# Side-chain swaps in a nanobody against a DUF218 domain-containing protein

The target was a DUF218 domain-containing protein from Betaproteobacteria.

Target sequence: MVLAWWLRRRLPRLAGAGFAAGALTIWLAATPAVASLWIGSIEGLVPALPPGADVSAAQGIVVLSGGRSFNAPEYGAAQPDRTTSARMRYAARLARSSGLPVIPTGGGRARYGAPVGELMAQSFKQDYGIEVAAVEGAAVDTRENALRTRSLKPEWRTVVIVTSAFHMPRSVRAFEAAGFTVIAAPTDYRAEPIDSLYSWIPNQRALLTTQLAFQESLARVLALI

Starting nanobody, numbered sequentially along the chain: QVQLVESGGGSVQAGGSLRLSCAASGNTDSLYMMGWFRQGPGKEREGVASIFISTDTTYYTDSVKGRFTISQDNAKNTIYLQMNSLKPEDTAMYFCAGVDSSMVVPLDPSFYEYWGRGTQVTVSS

The two are predicted to dock like this:
Amino acid sequence: MVLAWWLRRRLPRLAGAGFAAGALTIWLAATPAVASLWIGSIEGLVPALPPGADVSAAQGIVVLSGGRSFNAPEYGAAQPDRTTSARMRYAARLARSSGLPVIPTGGGRARYGAPVGELMAQSFKQDYGIEVAAVEGAAVDTRENALRTRSLKPEWRTVVIVTSAFHMPRSVRAFEAAGFTVIAAPTDYRAEPIDSLYSWIPNQRALLTTQLAFQESLARVLALI
Amino acid sequence: QVQLVESGGGSVQAGGSLRLSCAASGNTDSLYMMGWFRQGPGKEREGVASIFISTDTTYYTDSVKGRFTISQDNAKNTIYLQMNSLKPEDTAMYFCAGVDSSMVVPLDPSFYEYWGRGTQVTVSS
Repeated sequence: MVLAWWLRRRLPRLAGAGFAAGALTIWLAATPAVASLWIGSIEGLVPALPPGADVSAAQGIVVLSGGRSFNAPEYGAAQPDRTTSARMRYAARLARSSGLPVIPTGGGRARYGAPVGELMAQSFKQDYGIEVAAVEGAAVDTRENALRTRSLKPEWRTVVIVTSAFHMPRSVRAFEAAGFTVIAAPTDYRAEPIDSLYSWIPNQRALLTTQLAFQESLARVLALI
Repeated sequence: QVQLVESGGGSVQAGGSLRLSCAASGNTDSLYMMGWFRQGPGKEREGVASIFISTDTTYYTDSVKGRFTISQDNAKNTIYLQMNSLKPEDTAMYFCAGVDSSMVVPLDPSFYEYWGRGTQVTVSS
């Protein structure tokens, strides 16, 4: 009976250790300081374009999409989502200051409405007064964004790339592999200052940020394989 | 598998107006963008105006901005080009074109797959 009692004692300990490890993992993933350190390490790989930087070497601005918002009753049609809109806002500022033409990139299944690239083109015209030079609405990933942009503008050598800072390292790699010289213009920074006790209290925004950092880290590892 | 038929061409004096129509038939649900192109004597085919079918977003070449208006009627699968303040240099064969790819340069004819037979527009001085 000693063996059965010892095994019963060990099974509760293994279950308790598993629960404790799971709880700690969730706590750390939802901790703003942990999320900001991880996403910040990715966002730091490609420096911000300084305000007022000269981009005259480029032939155009390429804006990578995040996604679509299908629930936009105030517009009466699908719109660029919050991530896409943040990228567009910065791209519009760069376009106005530089005079460079703009190409939105991003696909989507046709049965779900217009691709993100077309929605971006509409919003650039209606909201920013910018007529885009072309639309890349067929790409399903970052590699296709780059290759299809090459096909649309084979004469372009140097491009300004606008995307979220956490996505910029993969975006630069993809566009350089397609034969572009890249001027990186990251935006949509997700890392926050670690400056209070609230930086150590779990919340849902931090958990989403950790998820983004994990996904970009995994995508980078898979691209190297 | 998309057919495009233009109508509304003709002769007009400078300063006059014409309205072109292009009816699409066949697999029209696949169309992403439609547009108007023109080719003058001895010239390359050039973009005039184009429209995204889903969002109604329009593009114009600089020489026709403020004078020409592209529009659509999705119930009839038809696009229109309202040409006002016509000039002799607008004299050309006008073609309707369409594309079912979501990758396009709006006024570049090399990206358009489906073409109509064209309709002649002649503007006399």

Every structure and every effect on binding described here was computed, so each is at best a reasonable guess and none is a measurement.

1. Variant V99T behaved as a better predicted binder than the starting design. Neither valine nor threonine at this position in the binder's CDR3 loop kept steady contact with the target, so the contacts did not explain the gain. Threonine is a similar size but carries a hydroxyl, which may have influenced the loop itself. V99T became the incumbent, the design on which the next swap was made.

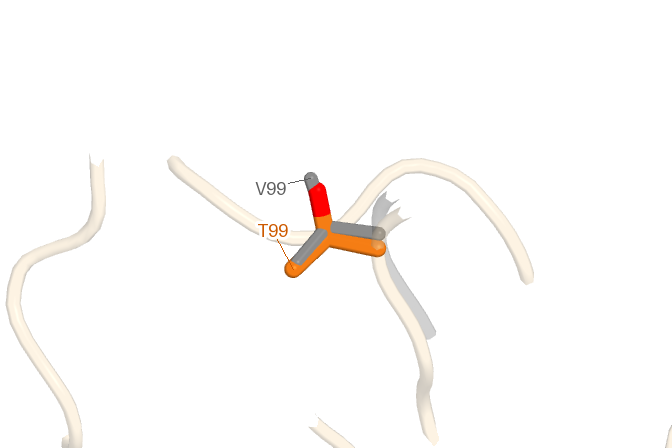
V99T, with the old side chain in gray and the new one in orange; target residues, blue in the close-ups, are too distant to appear here. Dashes in these pictures mark polar contacts in a single prediction; the discussion ignores those that don't recur across predictions.

2. After F52D, in CDR2, the binder showed a large loss in predicted affinity relative to the incumbent. The phenylalanine ring had rested against the target's E118 and V135, whereas the aspartate variant could not be placed reliably on the target. Removing a hydrophobic surface and putting a negative charge near E118 could both have hurt. F52 stayed.

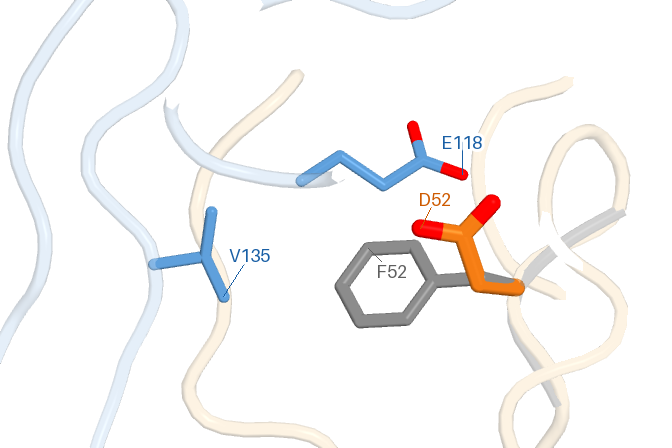
F52D laid onto the earlier design's pose, with target residues E118 and V135.

3. In the predictions, S102T in CDR3 appeared to be neutral. Threonine preserved serine's hydrogen bonding to the backbone of the target's G137, through both main chain and side chain. It also leaned against the target's P115, but that added contact brought no clear benefit, and the swap was not kept.

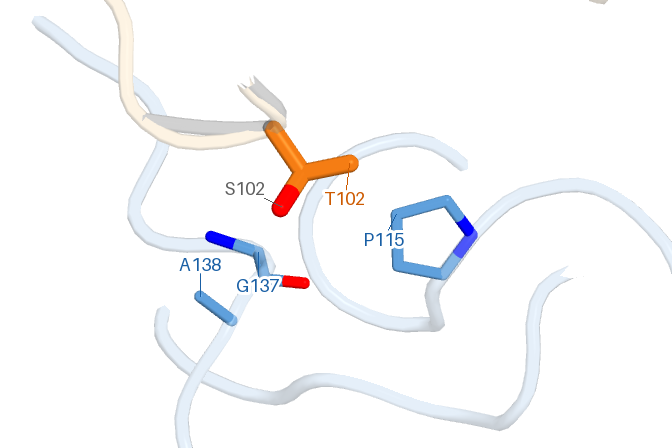
S102T, with target residues P115, G137 and A138.

4. Variant S102W was predicted to bind less well than the incumbent. Tryptophan kept the main-chain hydrogen bond to the target's G137 and spread over G108, A110, P115 and A138, but gave up serine's side-chain hydrogen bond. Elsewhere, the binder's Y32 gained a hydrogen bond to the target's E118, while the binder's M103 lost touch with A138. The ring may have been too bulky for this spot despite its wider reach. Serine remained.

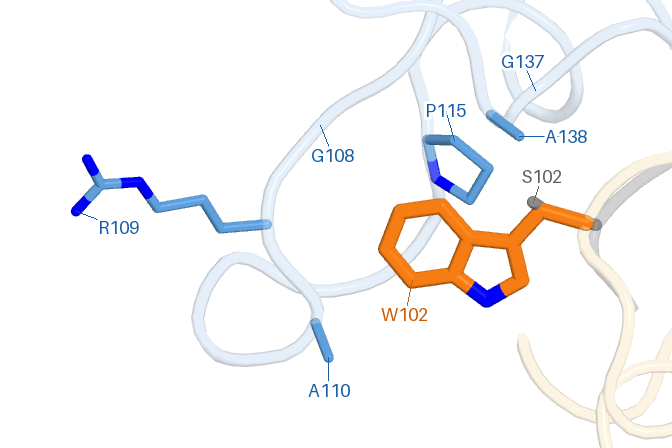
S102W, with target residues G108, R109, A110, P115, G137 and A138.

5. After Y32W, in CDR1, the binder showed a gain in predicted affinity over the incumbent. Tyrosine had lain against the target's P115; tryptophan also reached R109, E118 and V135, and formed a hydrogen bond to E118. A broad ring with an NH donor plausibly suited this mix of nonpolar surface and acidic side chain. In CDR3, S102 lost its side-chain hydrogen bond and took over the contact with the target's A138 from M103. Y32W was carried forward alongside V99T.

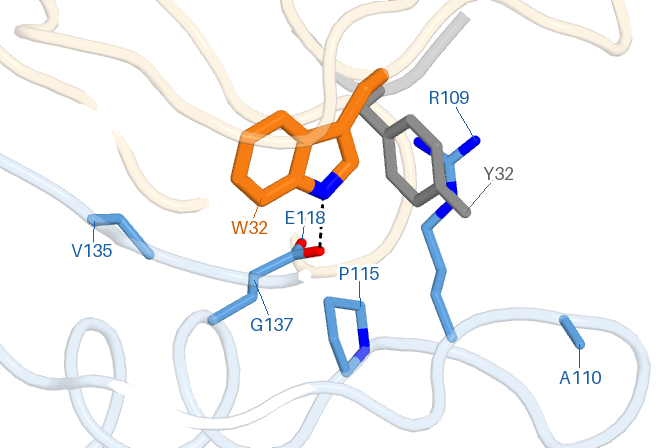
Y32W, with target residues including R109, P115, E118 and V135.

6. In the modelling, W32K appeared to compromise binding. Lysine might seem a natural partner for the target's acidic E118, but it only grazed that residue and lost tryptophan's packing and hydrogen bond. The binder's T55 also stopped hydrogen bonding to E118, although its neighbor S54 began to. Opposite charge was apparently a poor substitute for the ring's shape, and W32 stayed.

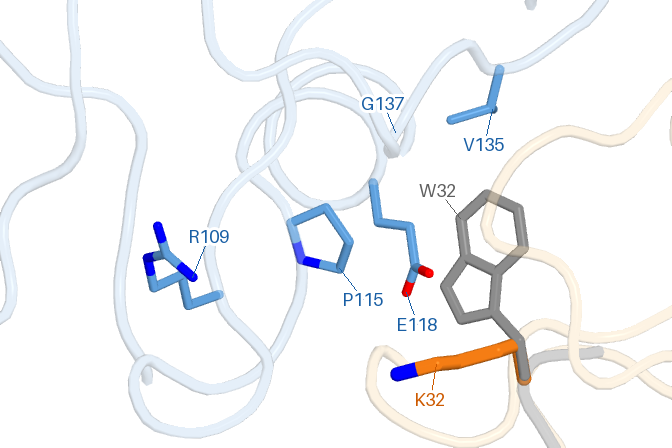
W32K, with target residues R109, P115, E118, V135 and G137.

7. Variant F52L came out as a far weaker predicted binder than the incumbent. Leucine still met the target's E118 but no longer packed against V135. The binder's S54 gained a hydrogen bond to E118, while W32, Y59 and S102 lost their respective contacts with the target's P115, E131 and A138. Together with F52D, this suggested that the position needed phenylalanine's size and flat shape as well as its hydrophobicity. The swap was dropped.

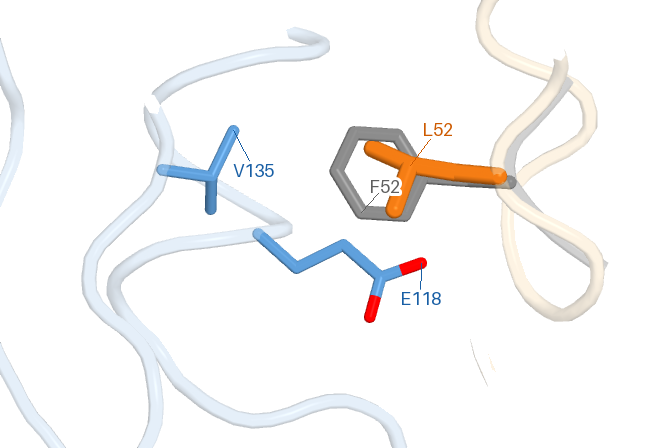
F52L, with target residues E118 and V135.

8. After S54A, in CDR2, predicted affinity was on a par with the incumbent's. Serine and alanine both just brushed the target's A114 and E118, so the hydroxyl seemed dispensable here. The binder's Y59 lost its contact with the target's V132 at no evident cost. The incumbent was unchanged.

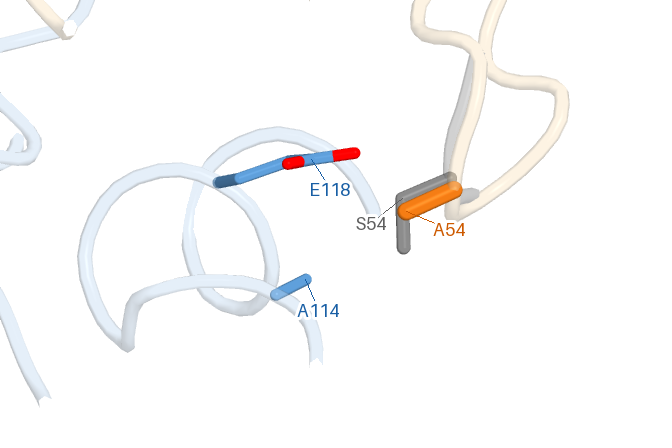
S54A, with target residues A114 and E118.

9. As computed, Y59Q in CDR2 appeared to weaken binding. Tyrosine had covered the target's loop residues E131 and V132, whereas glutamine made only glancing contact with K125. A flexible, polar side chain probably could not replace the ring's broad packing surface. Y59 was retained.

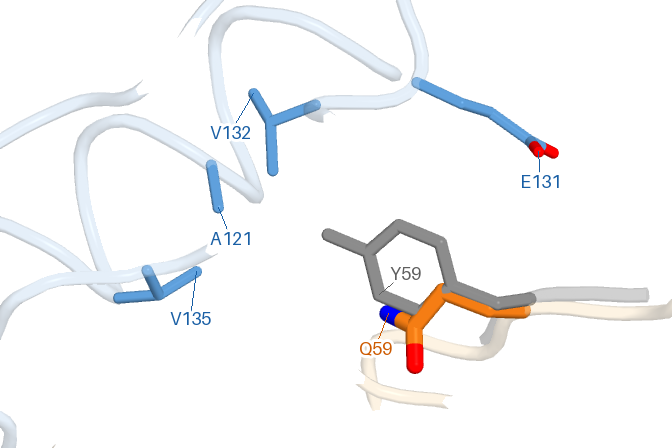
Y59Q, with target residues A121, E131, V132 and V135.

10. Variant V105P, in CDR3, behaved as a severely compromised binder in the predictions. Valine had only skimmed the target's A133, A134, L152 and K153, yet with proline no dependable binding arrangement emerged. Such light contacts hardly explained so large a loss. Proline restricts the backbone and lacks an amide hydrogen, so it may have distorted the stretch where the binder's V104 paired its main chain with the target's V135. Valine stayed.

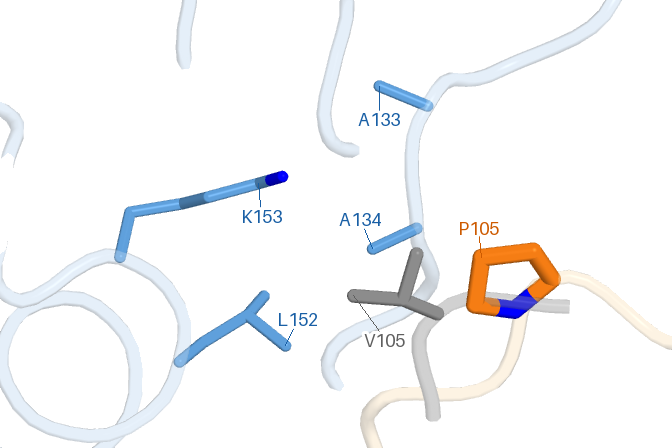
V105P, with target residues A133, A134, L152 and K153.

11. After S30N, in CDR1, the binder was expected to have about the same affinity as the incumbent. Serine had made marginal contact with the target's R109, and asparagine found no lasting partner. This peripheral position seemed to contribute little with either residue, and the swap was not adopted.

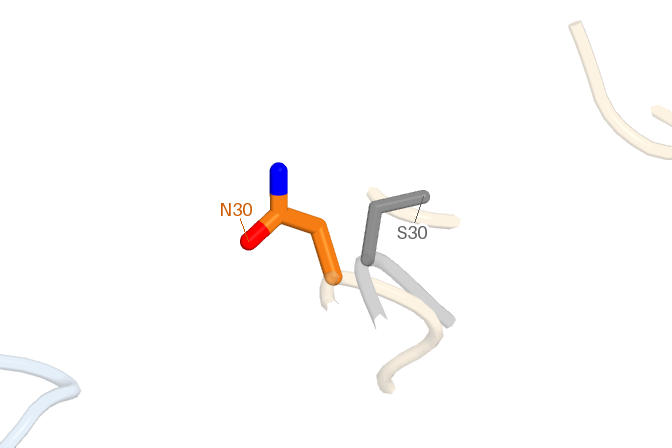
S30N, with no target residue near enough to be drawn.

12. M103Y, in CDR3, appeared to reduce predicted binding. Methionine had nestled against the target's E136, R148, S151 and L152. Tyrosine held on to E136 and L152 but lost the helix residues R148 and S151, suggesting that a flexible chain followed this surface better than a rigid ring. Elsewhere, the binder's S54 gained a hydrogen bond to the target's E118, and Y59 lost its packing against the target's E131. Methionine was kept.

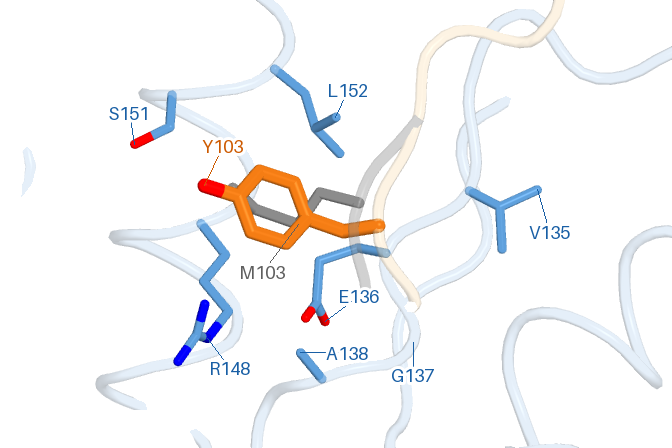
M103Y, with target residues including E136, R148, S151 and L152.

13. Variant S102T, now made with W32 in place, was predicted to be equivalent to the incumbent. Serine and threonine both formed the main-chain hydrogen bond with the target's G137 and sat against A138. As before, an extra methyl group made little difference, and serine remained.

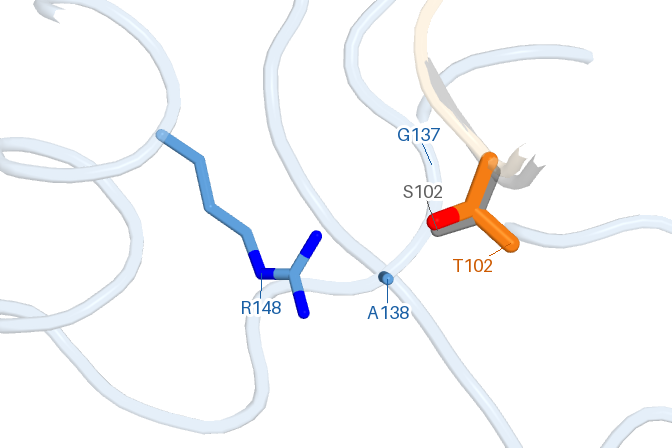
S102T, with target residues G137, A138 and R148.

14. After V104I, in CDR3, modelled affinity stayed level with the incumbent's. Isoleucine kept the backbone hydrogen bond to the target's V135 and added packing against the same residue. This position probably worked mainly through its backbone, which both amino acids supplied. The swap was not carried forward.

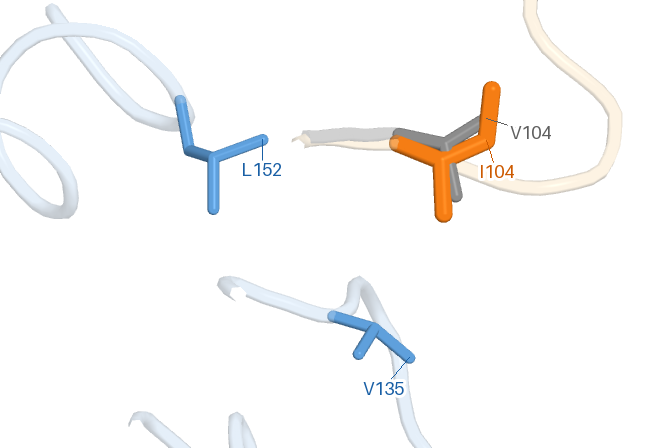
V104I, with target residues V135 and L152.

15. In the predictions, S102L appeared to boost binding. Leucine retained the main-chain hydrogen bond to the target's G137 and packed against G137 as well as A138, although the binder's M103 lost contact with the target's E136. Given that threonine was neutral and tryptophan harmful, a medium-sized nonpolar side chain may have filled the space without crowding it. This variant became the incumbent.

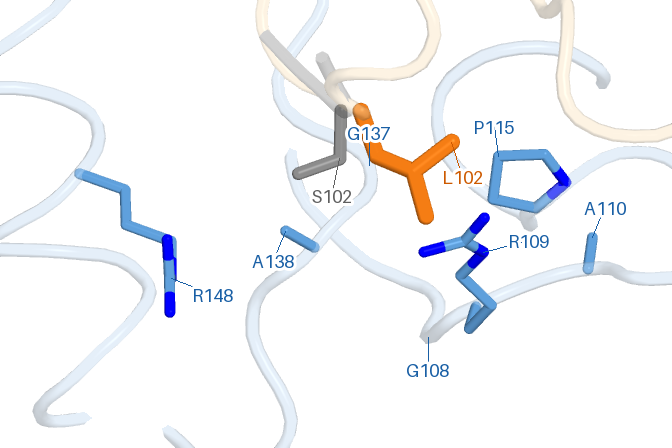
S102L, with target residues including P115, G137, A138 and R148.

The best design overall combined V99T, Y32W and S102L, and was predicted to bind far better than the starting nanobody.

Final sequence: QVQLVESGGGSVQAGGSLRLSCAASGNTDSLWMMGWFRQGPGKEREGVASIFISTDTTYYTDSVKGRFTISQDNAKNTIYLQMNSLKPEDTAMYFCAGTDSLMVVPLDPSFYEYWGRGTQVTVSS

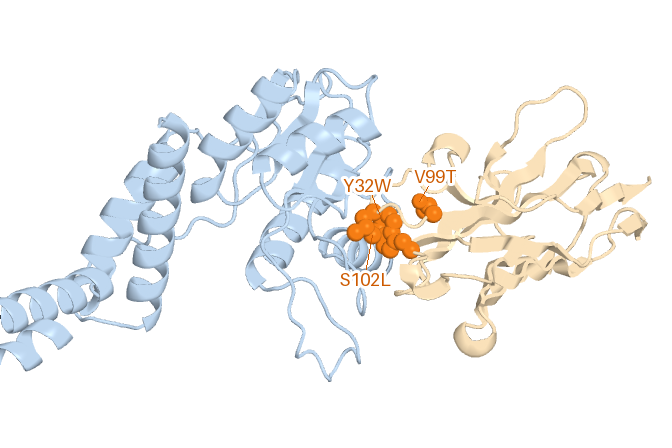
The whole final complex, with the target in pale blue, the binder in pale orange and the side chains that differ from the start as orange spheres.

For this target, the predictions favored aromatic side chains in the binder's CDR1 and CDR2. Tryptophan at 32 and phenylalanine at 52 shared the target's E118 and V135, while tyrosine at 59 covered E131 and V132. In CDR3 they favored leucine at 102, flexible methionine at 103 against the target's R148 and L152, and valine or isoleucine at 104, with the backbones of 102 and 104 hydrogen bonded to the target's G137 and V135. Threonine was preferred to valine at 99, for reasons the contacts did not reveal.

Other binder residues supported the modelled interface but were never swapped, so their importance remained untested. T55 formed hydrogen bonds with the target's E118 and Q122, and T58 with K125. Framework residue K65 made a salt bridge to the target's E131, and F111 lay against the target's L152.

The predictions argued against trading the rings at 32, 52 and 59 for the nonaromatic residues tried, against large rings at 102 and 103, and against proline at 105. The steepest predicted losses came from replacing F52 and from introducing that proline. Extra contact alone did not guarantee a gain: the favored side chains seemed to be those whose size and shape suited their own patch of the target.